The binder, a nanobody, covers a largely greasy surface on its target, the DUF5753 domain-containing protein from Actinoplanes, where several helices meet the loops that connect them. Structures and binding outcomes alike are predicted in silico; nothing here is measured. Numbering runs sequentially along each chain shown.

Target sequence: MNDHELLAGFRSGRLDVFPHEDHLRVAYLLVREHGEARGAQEFIRGLRRLAYRFGALPFMLHMTRTKAWIKLIAGEIDDPEQTSAQFLDTHPHLRRKDLLDDYYTRSRLNSLRARITFVEGNRKLLPASATSS

Starting binder, the first reference: QVQLQESGGGSVQPGGSLTLSCAASGYTFSIYRMGWFRQAPGKENEGVAAISSNGGTTTYADSVKGRFTISRDNAKDTVYLRMNSLKPEDTAIYYCASYLYLKRIDIEVMYWGQGTQVTVSS

A model of the two together, with the target as the first chain:
Amino acid sequence: MNDHELLAGFRSGRLDVFPHEDHLRVAYLLVREHGEARGAQEFIRGLRRLAYRFGALPFMLHMTRTKAWIKLIAGEIDDPEQTSAQFLDTHPHLRRKDLLDDYYTRSRLNSLRARITFVEGNRKLLPASATSS
Amino acid sequence: QVQLQESGGGSVQPGGSLTLSCAASGYTFSIYRMGWFRQAPGKENEGVAAISSNGGTTTYADSVKGRFTISRDNAKDTVYLRMNSLKPEDTAIYYCASYLYLKRIDIEVMYWGQGTQVTVSS
Repeated sequence: MNDHELLAGFRSGRLDVFPHEDHLRVAYLLVREHGEARGAQEFIRGLRRLAYRFGALPFMLHMTRTKAWIKLIAGEIDDPEQTSAQFLDTHPHLRRKDLLDDYYTRSRLNSLRARITFVEGNRKLLPASATSS
Repeated sequence: QVQLQESGGGSVQPGGSLTLSCAASGYTFSIYRMGWFRQAPGKENEGVAAISSNGGTTTYADSVKGRFTISRDNAKDTVYLRMNSLKPEDTAIYYCASYLYLKRIDIEVMYWGQGTQVTVSS
């Protein structure tokens, strides 16, 4: 699936499968287009749309996990001309599903506060951003 | 449609006991972690207890260790919070929580019920 098809599917909530690599690709595309803060807002809106379609549930996303990945992606963008597939190929460490363990203890990441709002890493600081909340 | 319904709240004197129940429906309860959190007036939400899907692992907030016990009955789709030695600072609305991982779309979500009031006062 090319970037245009992937992003259109994400925005419409029509994706049947959305694996970790496709999360990273969409996060890259949204941050590239909107910057970190607005890109995070658009990513969260799309995640809610997908999750609602699968369960139609009143729910909350894991806010720290979601925003931490956005910060990692934003901090790695060095060539905005790359496709999202090219971005991943040049930043293969992002493919690790457990990468956030480098930044958070499991206890901190699983806390209720971390689920409701963004909390900073307690093992290592995430890349700096203009907005910390 | 997933539903979580808390019950068992009420008023009790300090040192008293209550057991909260949470009935779950609309999903496969036995494969998901469950927990309790509470909201006291003017304070942030506090995680109280959590239990693994098979009941083999439990965790507690330091403020309730030794006094509260979380358990679950997967045949009845119900999670419990037994609260002993209650203190005025335990006064709060208590919420049952379910932690779902939507594997096909790789999204973790949490949702909760409407809550049940616990009041500890002389």

On the target, helix residues L47, L50, A51, F54 and L112 and loop residues F18, L57, F59 and M60 supply most of the hydrophobic surface. R115 adds positive charge, and H23 offers a polar contact. In the starting model the binder meets this surface mainly through CDR3. I105 sits against F18, L50, A51 and F54 while its backbone hydrogen-bonds to H23. E108 forms a salt bridge with R115, and the backbones of M110 and M60 pair. Framework residues F37, N45 and W112 contribute further contacts.

## Trial 1: Y99→G + L100→E

Y99→G + L100→E seems to diminish predicted affinity, so the reference stays as it is. Both positions are in CDR3. In the reference, Y99 lies against the target's R115; G99 has no side chain to do so, and the contact disappears. Position 100 has no steady target contact before or after. Elsewhere, the binder's Y111 loses its contact with L57. The likeliest reason for the drop is the missing bulk beside R115.

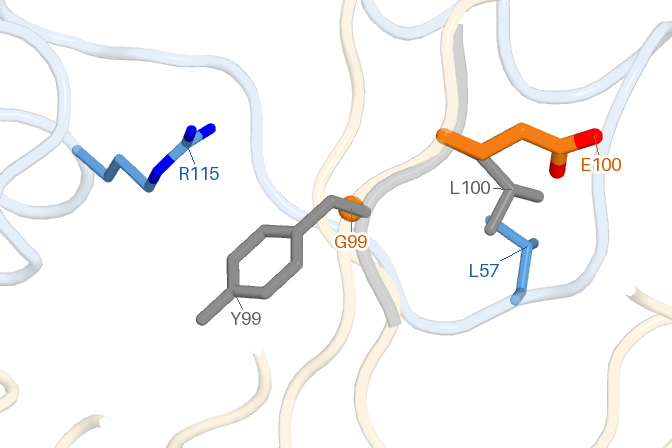
Y99→G + L100→E near target residues L57 and R115, with the old side chains gray, the new ones orange and the target's residues blue. Dashes in these pictures mark polar contacts in a single prediction; the description keeps to bonds found in a majority of the models.

## Trial 2: L100→F + E108→K

Against the target, the L100→F + E108→K variant performs worse than the reference in the prediction, and neither swap is kept. F100, like L100, finds no steady partner. At position 108, also in CDR3, the reference's glutamate forms a salt bridge with R115. The lysine loses that bridge and lies against R65 instead, placing two positive charges close together. Charge repulsion probably accounts for much of the loss.

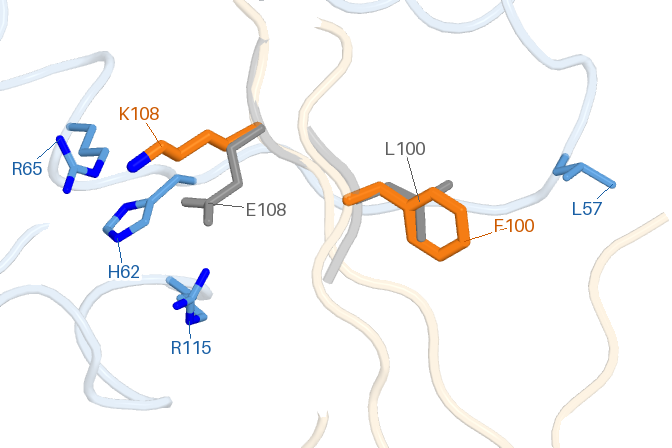
L100→F + E108→K beside target residues L57, H62, R65 and R115.

## Trial 3: I105→M + I107→Q

When I105→M + I107→Q is introduced, the modelled complex is weaker, and the reference is unchanged. These CDR3 isoleucines face the target's hydrophobic helices. M105 still reaches L50, A51 and F54 and adds L47, but it loses F18 and the backbone hydrogen bond to H23. Q107 gives up L47 for a hydrogen bond to H23 and contact with L61. The neighboring D106 gains a salt bridge with K97, yet the total still falls. A polar glutamine may suit this greasy region poorly, though the pair does not separate the two effects.

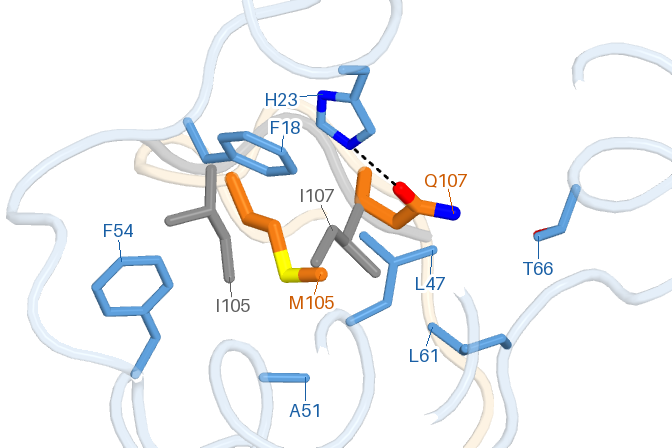
I105→M + I107→Q with target residues F18, H23, L47, A51, F54, L61 and T66.

## Trial 4: Y99→I + M110→F

Y99→I + M110→F seems to enhance predicted affinity, and both swaps enter the reference. I99 keeps the contact with R115 that Y99 makes. F110 preserves the backbone pairing with M60 and, where M110 touches only L112, spreads over M60, L61, L112, R115 and I116. Binder residues V2 and Y27 also gain contacts with F59. The broad, hydrophobic ring at 110 plausibly helps, but the swaps are tested only together.

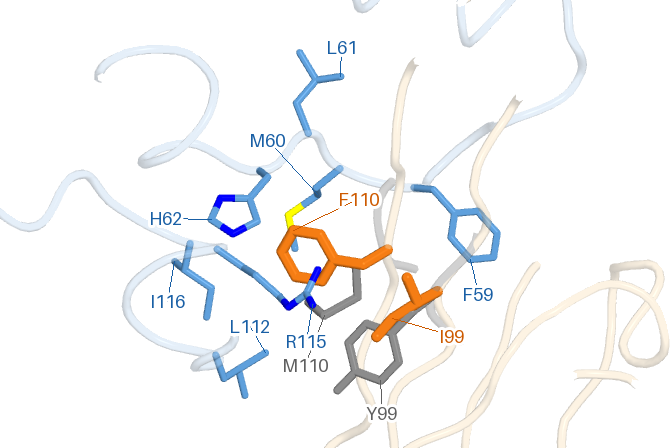
Y99→I + M110→F among target residues F59, M60, L61, H62, L112, R115 and I116.

## Trial 5: I105→N + D106→S

Against the target, the I105→N + D106→S variant performs far worse than the reference in the prediction, and both swaps are dropped. In the reference, I105 fills a space between V17, F18, L50 and F54, and its backbone bonds to H23. D106 touches P19 and H23 and forms a salt bridge with K97. The variant yields no reliable pose, so its own contacts cannot be read. Putting polar asparagine in place of isoleucine among hydrophobic residues is a likely problem.

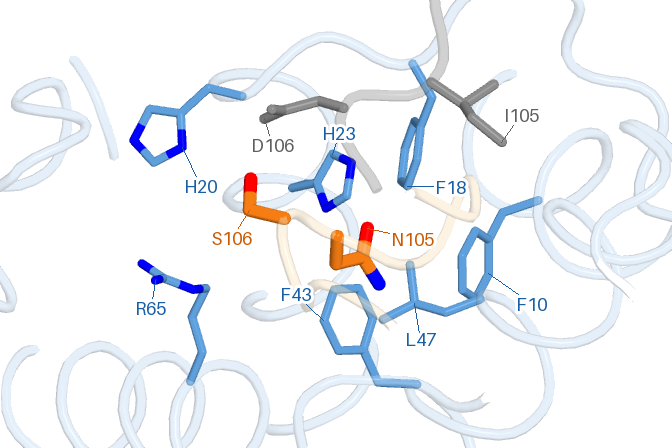
I105→N + D106→S laid onto the earlier design's pose, with target residues F10, F18, H20, H23, F43, L47 and R65.

## Trial 6: I99→N + Y101→W + F110→R

When I99→N + Y101→W + F110→R is introduced, the modelled complex is far weaker, and the reference holds. The binder shifts on the target. N99 loses the contact with R115, and W101 does not keep even the slight touch on K97 that Y101 has. R110 makes none of F110's contacts, including the backbone pairing with M60. An arginine at 110 would bring positive charge toward R115, a plausible reason for the shift, although three swaps change at once.

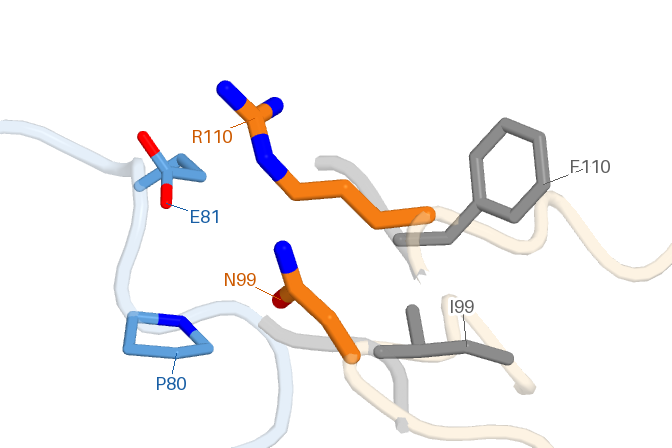
I99→N + F110→R near target residues P80 and E81, with the old binder laid onto the new pose.

## Trial 7: D106→G + V109→I

D106→G + V109→I seems to enhance predicted affinity, and both swaps join the reference. The contacts do not explain why. G106 gives up D106's salt bridge with K97 and its backbone hydrogen bond to H23, leaving only slight touches on F18 and H23. I109 stays against F59 but no longer meets A56. V2 and Y27 also lose their contacts with F59. The gain therefore belongs to the pair, without a clear source at the interface.

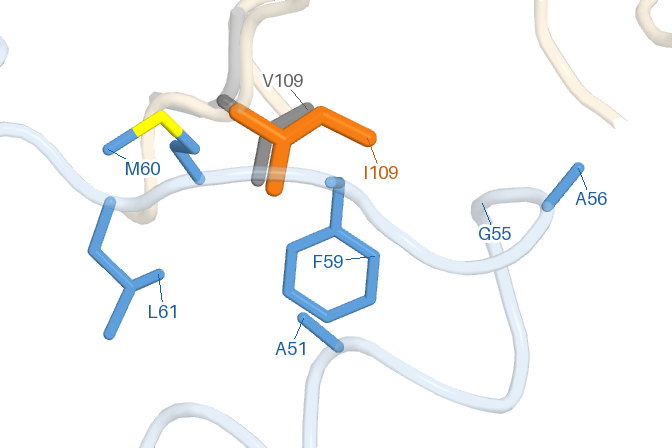
V109→I beside target residues A51, G55, A56, F59, M60 and L61.

## Trial 8: A97→N + R104→D + G106→P

Against the target, the A97→N + R104→D + G106→P variant performs far worse than the reference in the prediction, and none of the three is retained. All sit in CDR3. A97 only grazes L112, and G106 makes equally light contact with F18 and H23. R104 does more: its side chain hydrogen-bonds to the backbone of D16, and its backbone pairs with F18. No trustworthy pose emerges for the variant. An aspartate at 104 would face D16 with like charge, one possible cause.

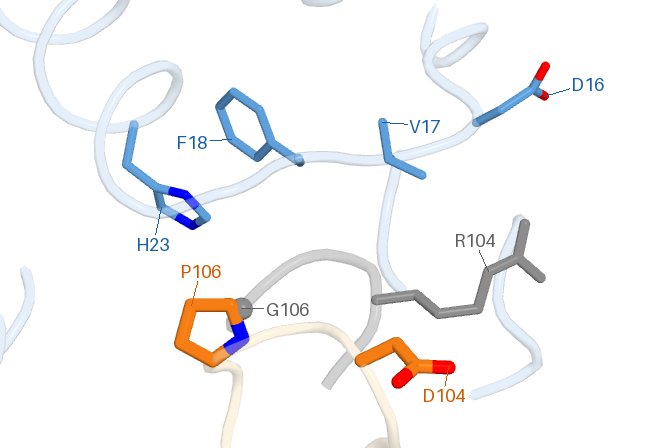
R104→D + G106→P near target residues D16, V17, F18 and H23.

## Trial 9: I105→H + E108→F + F110→Y

When I105→H + E108→F + F110→Y is introduced, the modelled complex is far weaker, so the reference stands. The three swaps alter the core of CDR3: I105 against F18, L50 and F54; E108 against H62 and bridged to R115; and F110 across M60, L61, L112, R115 and I116. The model cannot place the variant with confidence. Losing the negative charge opposite R115 probably contributes, but the shares of the three swaps remain unknown.

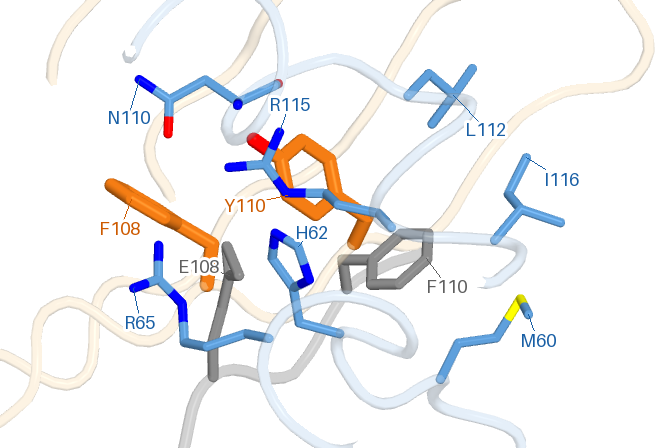
E108→F + F110→Y laid onto the earlier design's pose, with target residues M60, H62, R65, N110, L112, R115 and I116.

## Trial 10: G106→S + F110→L

G106→S + F110→L seems to diminish predicted affinity greatly, and the reference keeps both of its residues. G106 has only faint contact with F18 and H23, whereas F110 covers M60, L61, L112, R115 and I116. With no dependable pose for the variant, the new contacts are unknown. Leucine is hydrophobic but lacks phenylalanine's flat ring, so reduced coverage at 110 is a reasonable inference. The serine may matter too.

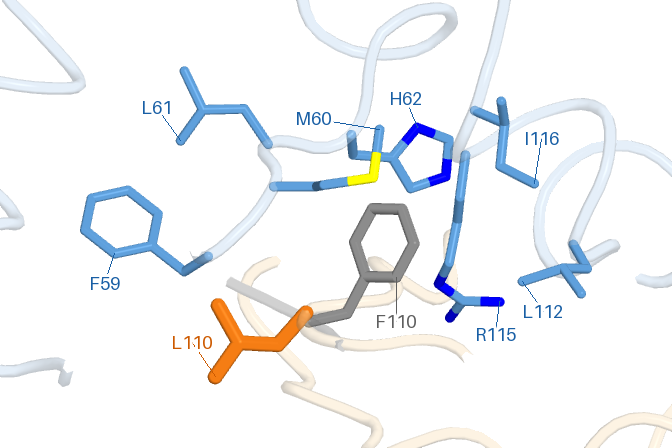
F110→L laid onto the earlier design's pose, with target residues F59, M60, L61, H62, L112, R115 and I116.

## Trial 11: R104→G + G106→N

Against the target, the R104→G + G106→N variant performs worse than the reference in the prediction, and the swaps are set aside. G104 retains the backbone pairing with F18 but loses the side-chain hydrogen bond to the backbone of D16. N106 adds a side-chain hydrogen bond to the backbone of F18, and I107 gains contact with L50. These additions do not rescue the result, and the contacts leave the cause open.

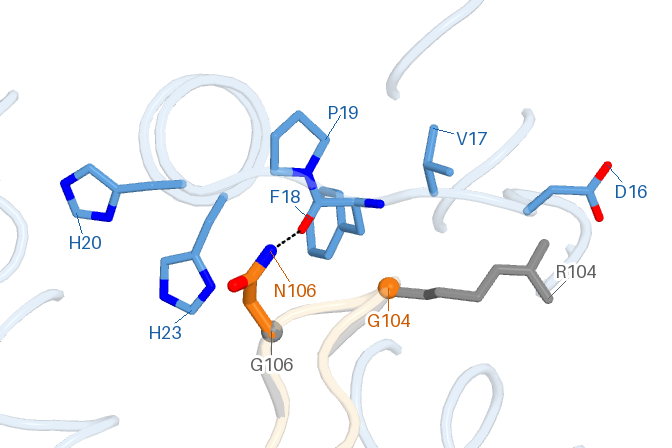
R104→G + G106→N with target residues D16, V17, F18, P19, H20 and H23.

## Trial 12: G26→R + I105→V + I109→V

When G26→R + I105→V + I109→V is introduced, the modelled complex is far weaker, and the reference does not change. In CDR1, R26 makes only light contact with L57 and P58. V105 keeps F18, F54 and the backbone bond to H23 but loses L50, as expected from a smaller side chain. V109 touches A56 as well as F59. Elsewhere, F110 loses L112 and Y111 loses F59. These changes look modest beside the size of the drop.

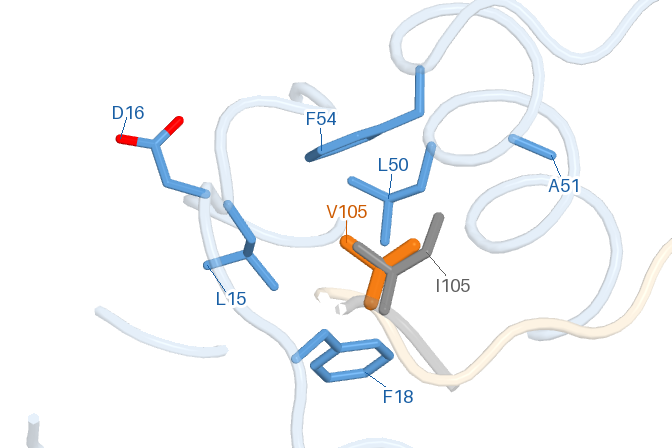
I105→V beside target residues L15, D16, F18, L50, A51 and F54.

## Trial 13: Y32→F + N54→S + R104→N

Y32→F + N54→S + R104→N seems to enhance predicted affinity, and all three swaps enter the reference. F32, in CDR1, loses a faint touch on G55, while position 54, in CDR2, has no steady target contact either way. N104 keeps the backbone pairing with F18 but not R104's side-chain bond to the backbone of D16. Elsewhere, I99 settles against R115 and I107 gains L50. Those contacts may help, but no single swap can claim the improvement.

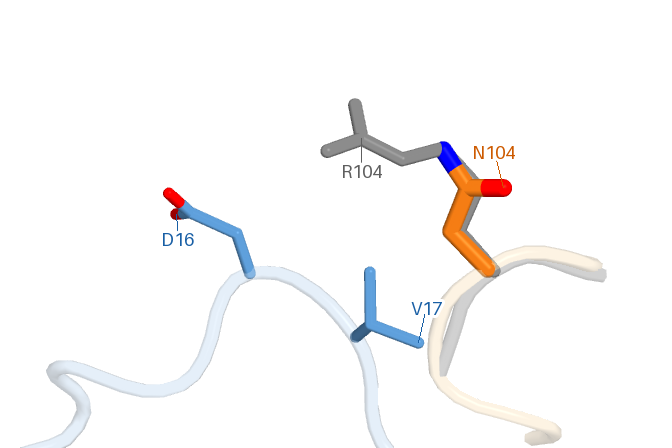
R104→N near target residues D16 and V17.

## Trial 14: G26→Y + F110→Y

Against the target, the G26→Y + F110→Y variant performs far worse than the reference in the prediction, and neither swap is adopted. Y26 has no steady contact. Y110 retains the backbone pairing with M60 and contacts with M60, L61 and R115, and its side chain hydrogen-bonds to the backbone of R115. It loses L112 and I116, however, and I107 loses L50. The added hydroxyl is polar, which may fit this hydrophobic patch poorly despite the new bond.

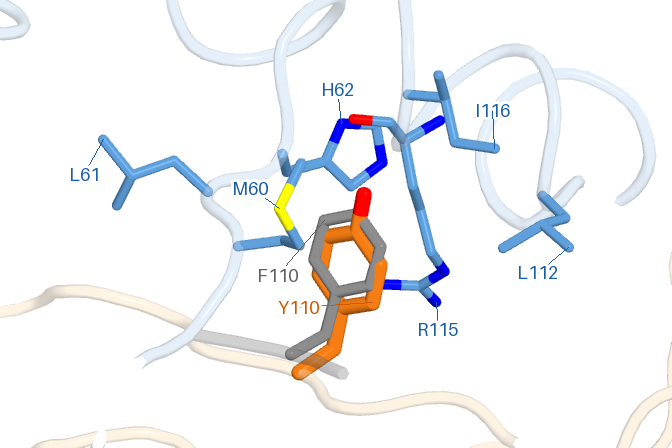
F110→Y with target residues M60, L61, H62, L112, R115 and I116.

## Trial 15: E108→D + F110→L

When E108→D + F110→L is introduced, the modelled complex is far weaker, and the reference remains. D108 preserves the salt bridge with R115 but no longer touches H62. L110 keeps the backbone pairing with M60, yet its side chain now meets only M60, losing L61, L112, R115 and I116. L102 also loses F54. The smaller hydrophobic surface at 110 is the most visible deficit, though the shorter acid may add to it.

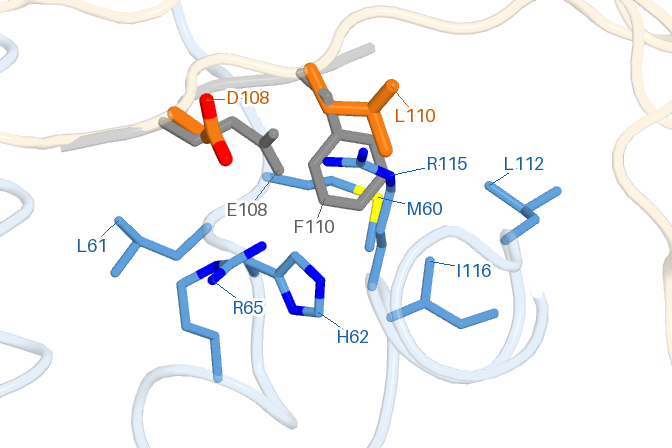
E108→D + F110→L among target residues M60, L61, H62, R65, L112, R115 and I116.

## Trial 16: N104→G + I107→N + E108→D

N104→G + I107→N + E108→D seems to diminish predicted affinity greatly, so all three are discarded. In the reference, N104 pairs through its backbone with F18, I107 rests on L47, L50 and A51, and E108 touches H62 while bridging to R115. The variant has no pose firm enough to interpret. Replacing I107 with a polar asparagine against three hydrophobic residues is a plausible weakness, but the trial does not isolate it.

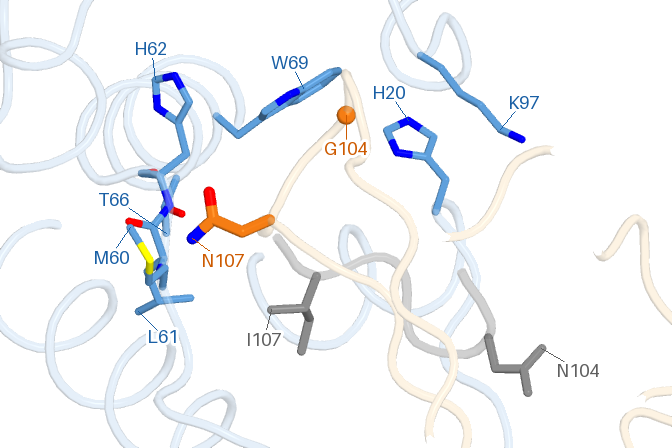
N104→G + I107→N with target residues H20, M60, L61, H62, T66, W69 and K97.

## Trial 17: L102→F + Y111→G

Against the target, the L102→F + Y111→G variant performs far worse than the reference in the prediction, and the reference is retained. L102 lies against A51 and F54. Y111 touches P58 and F59, and its side chain hydrogen-bonds to the backbone of A56. Again the model offers no settled pose. Glycine cannot supply any of Y111's side-chain contacts, a likely part of the loss; the effect of the larger F102 is unclear.

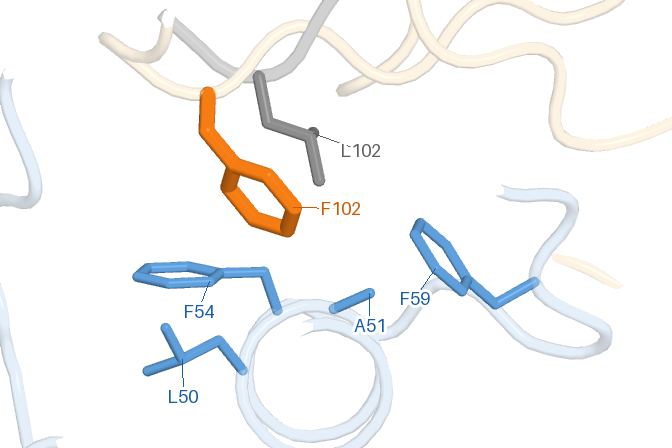
L102→F near target residues L50, A51, F54 and F59.

The best design overall is the reference set in trial 13, predicted to bind far better than the starting binder. It carries Y32→F, N54→S, Y99→I, R104→N, D106→G, V109→I and M110→F.

Best binder sequence: QVQLQESGGGSVQPGGSLTLSCAASGYTFSIFRMGWFRQAPGKENEGVAAISSSGGTTTYADSVKGRFTISRDNAKDTVYLRMNSLKPEDTAIYYCASILYLKNIGIEIFYWGQGTQVTVSS

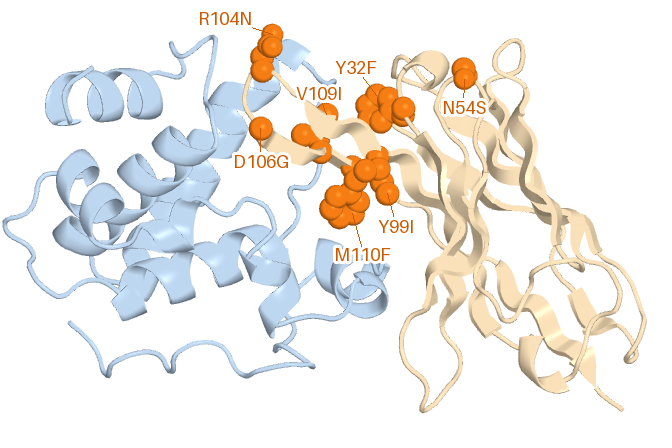
The whole final complex, with the target pale blue, the binder pale orange and the side chains that differ from the start shown as orange spheres.

## What this target wants from a binder

The predictions favor a hydrophobic CDR3 with one well-placed negative charge. Isoleucine suits 105, facing F18, L50 and F54, and 107, facing L47, L50 and A51; every replacement tried there falls in a losing combination. Phenylalanine is favored at 110, across M60, L61, L112, R115 and I116. Tyrosine, leucine and arginine there all accompany large losses, though never alone.

Glutamate at 108 pairs with R115 and touches H62. Reversing its charge looks unwise, and even aspartate appears only in losing sets. Isoleucine at 99 keeps contact with R115, while glycine and asparagine lose it. L102 and Y111 also seem worth keeping, on the evidence of one joint trial.

Positions 104 and 106 are harder to read. Asparagine at 104 and glycine at 106 belong to the best design, but contacts do not explain their benefit. Isoleucine at 109 is likewise favored only within combinations. Overall, the predictions advise against polar side chains at 105 and 107, positive charge near R115, and trading the broad ring at 110 for a single extra hydrogen bond.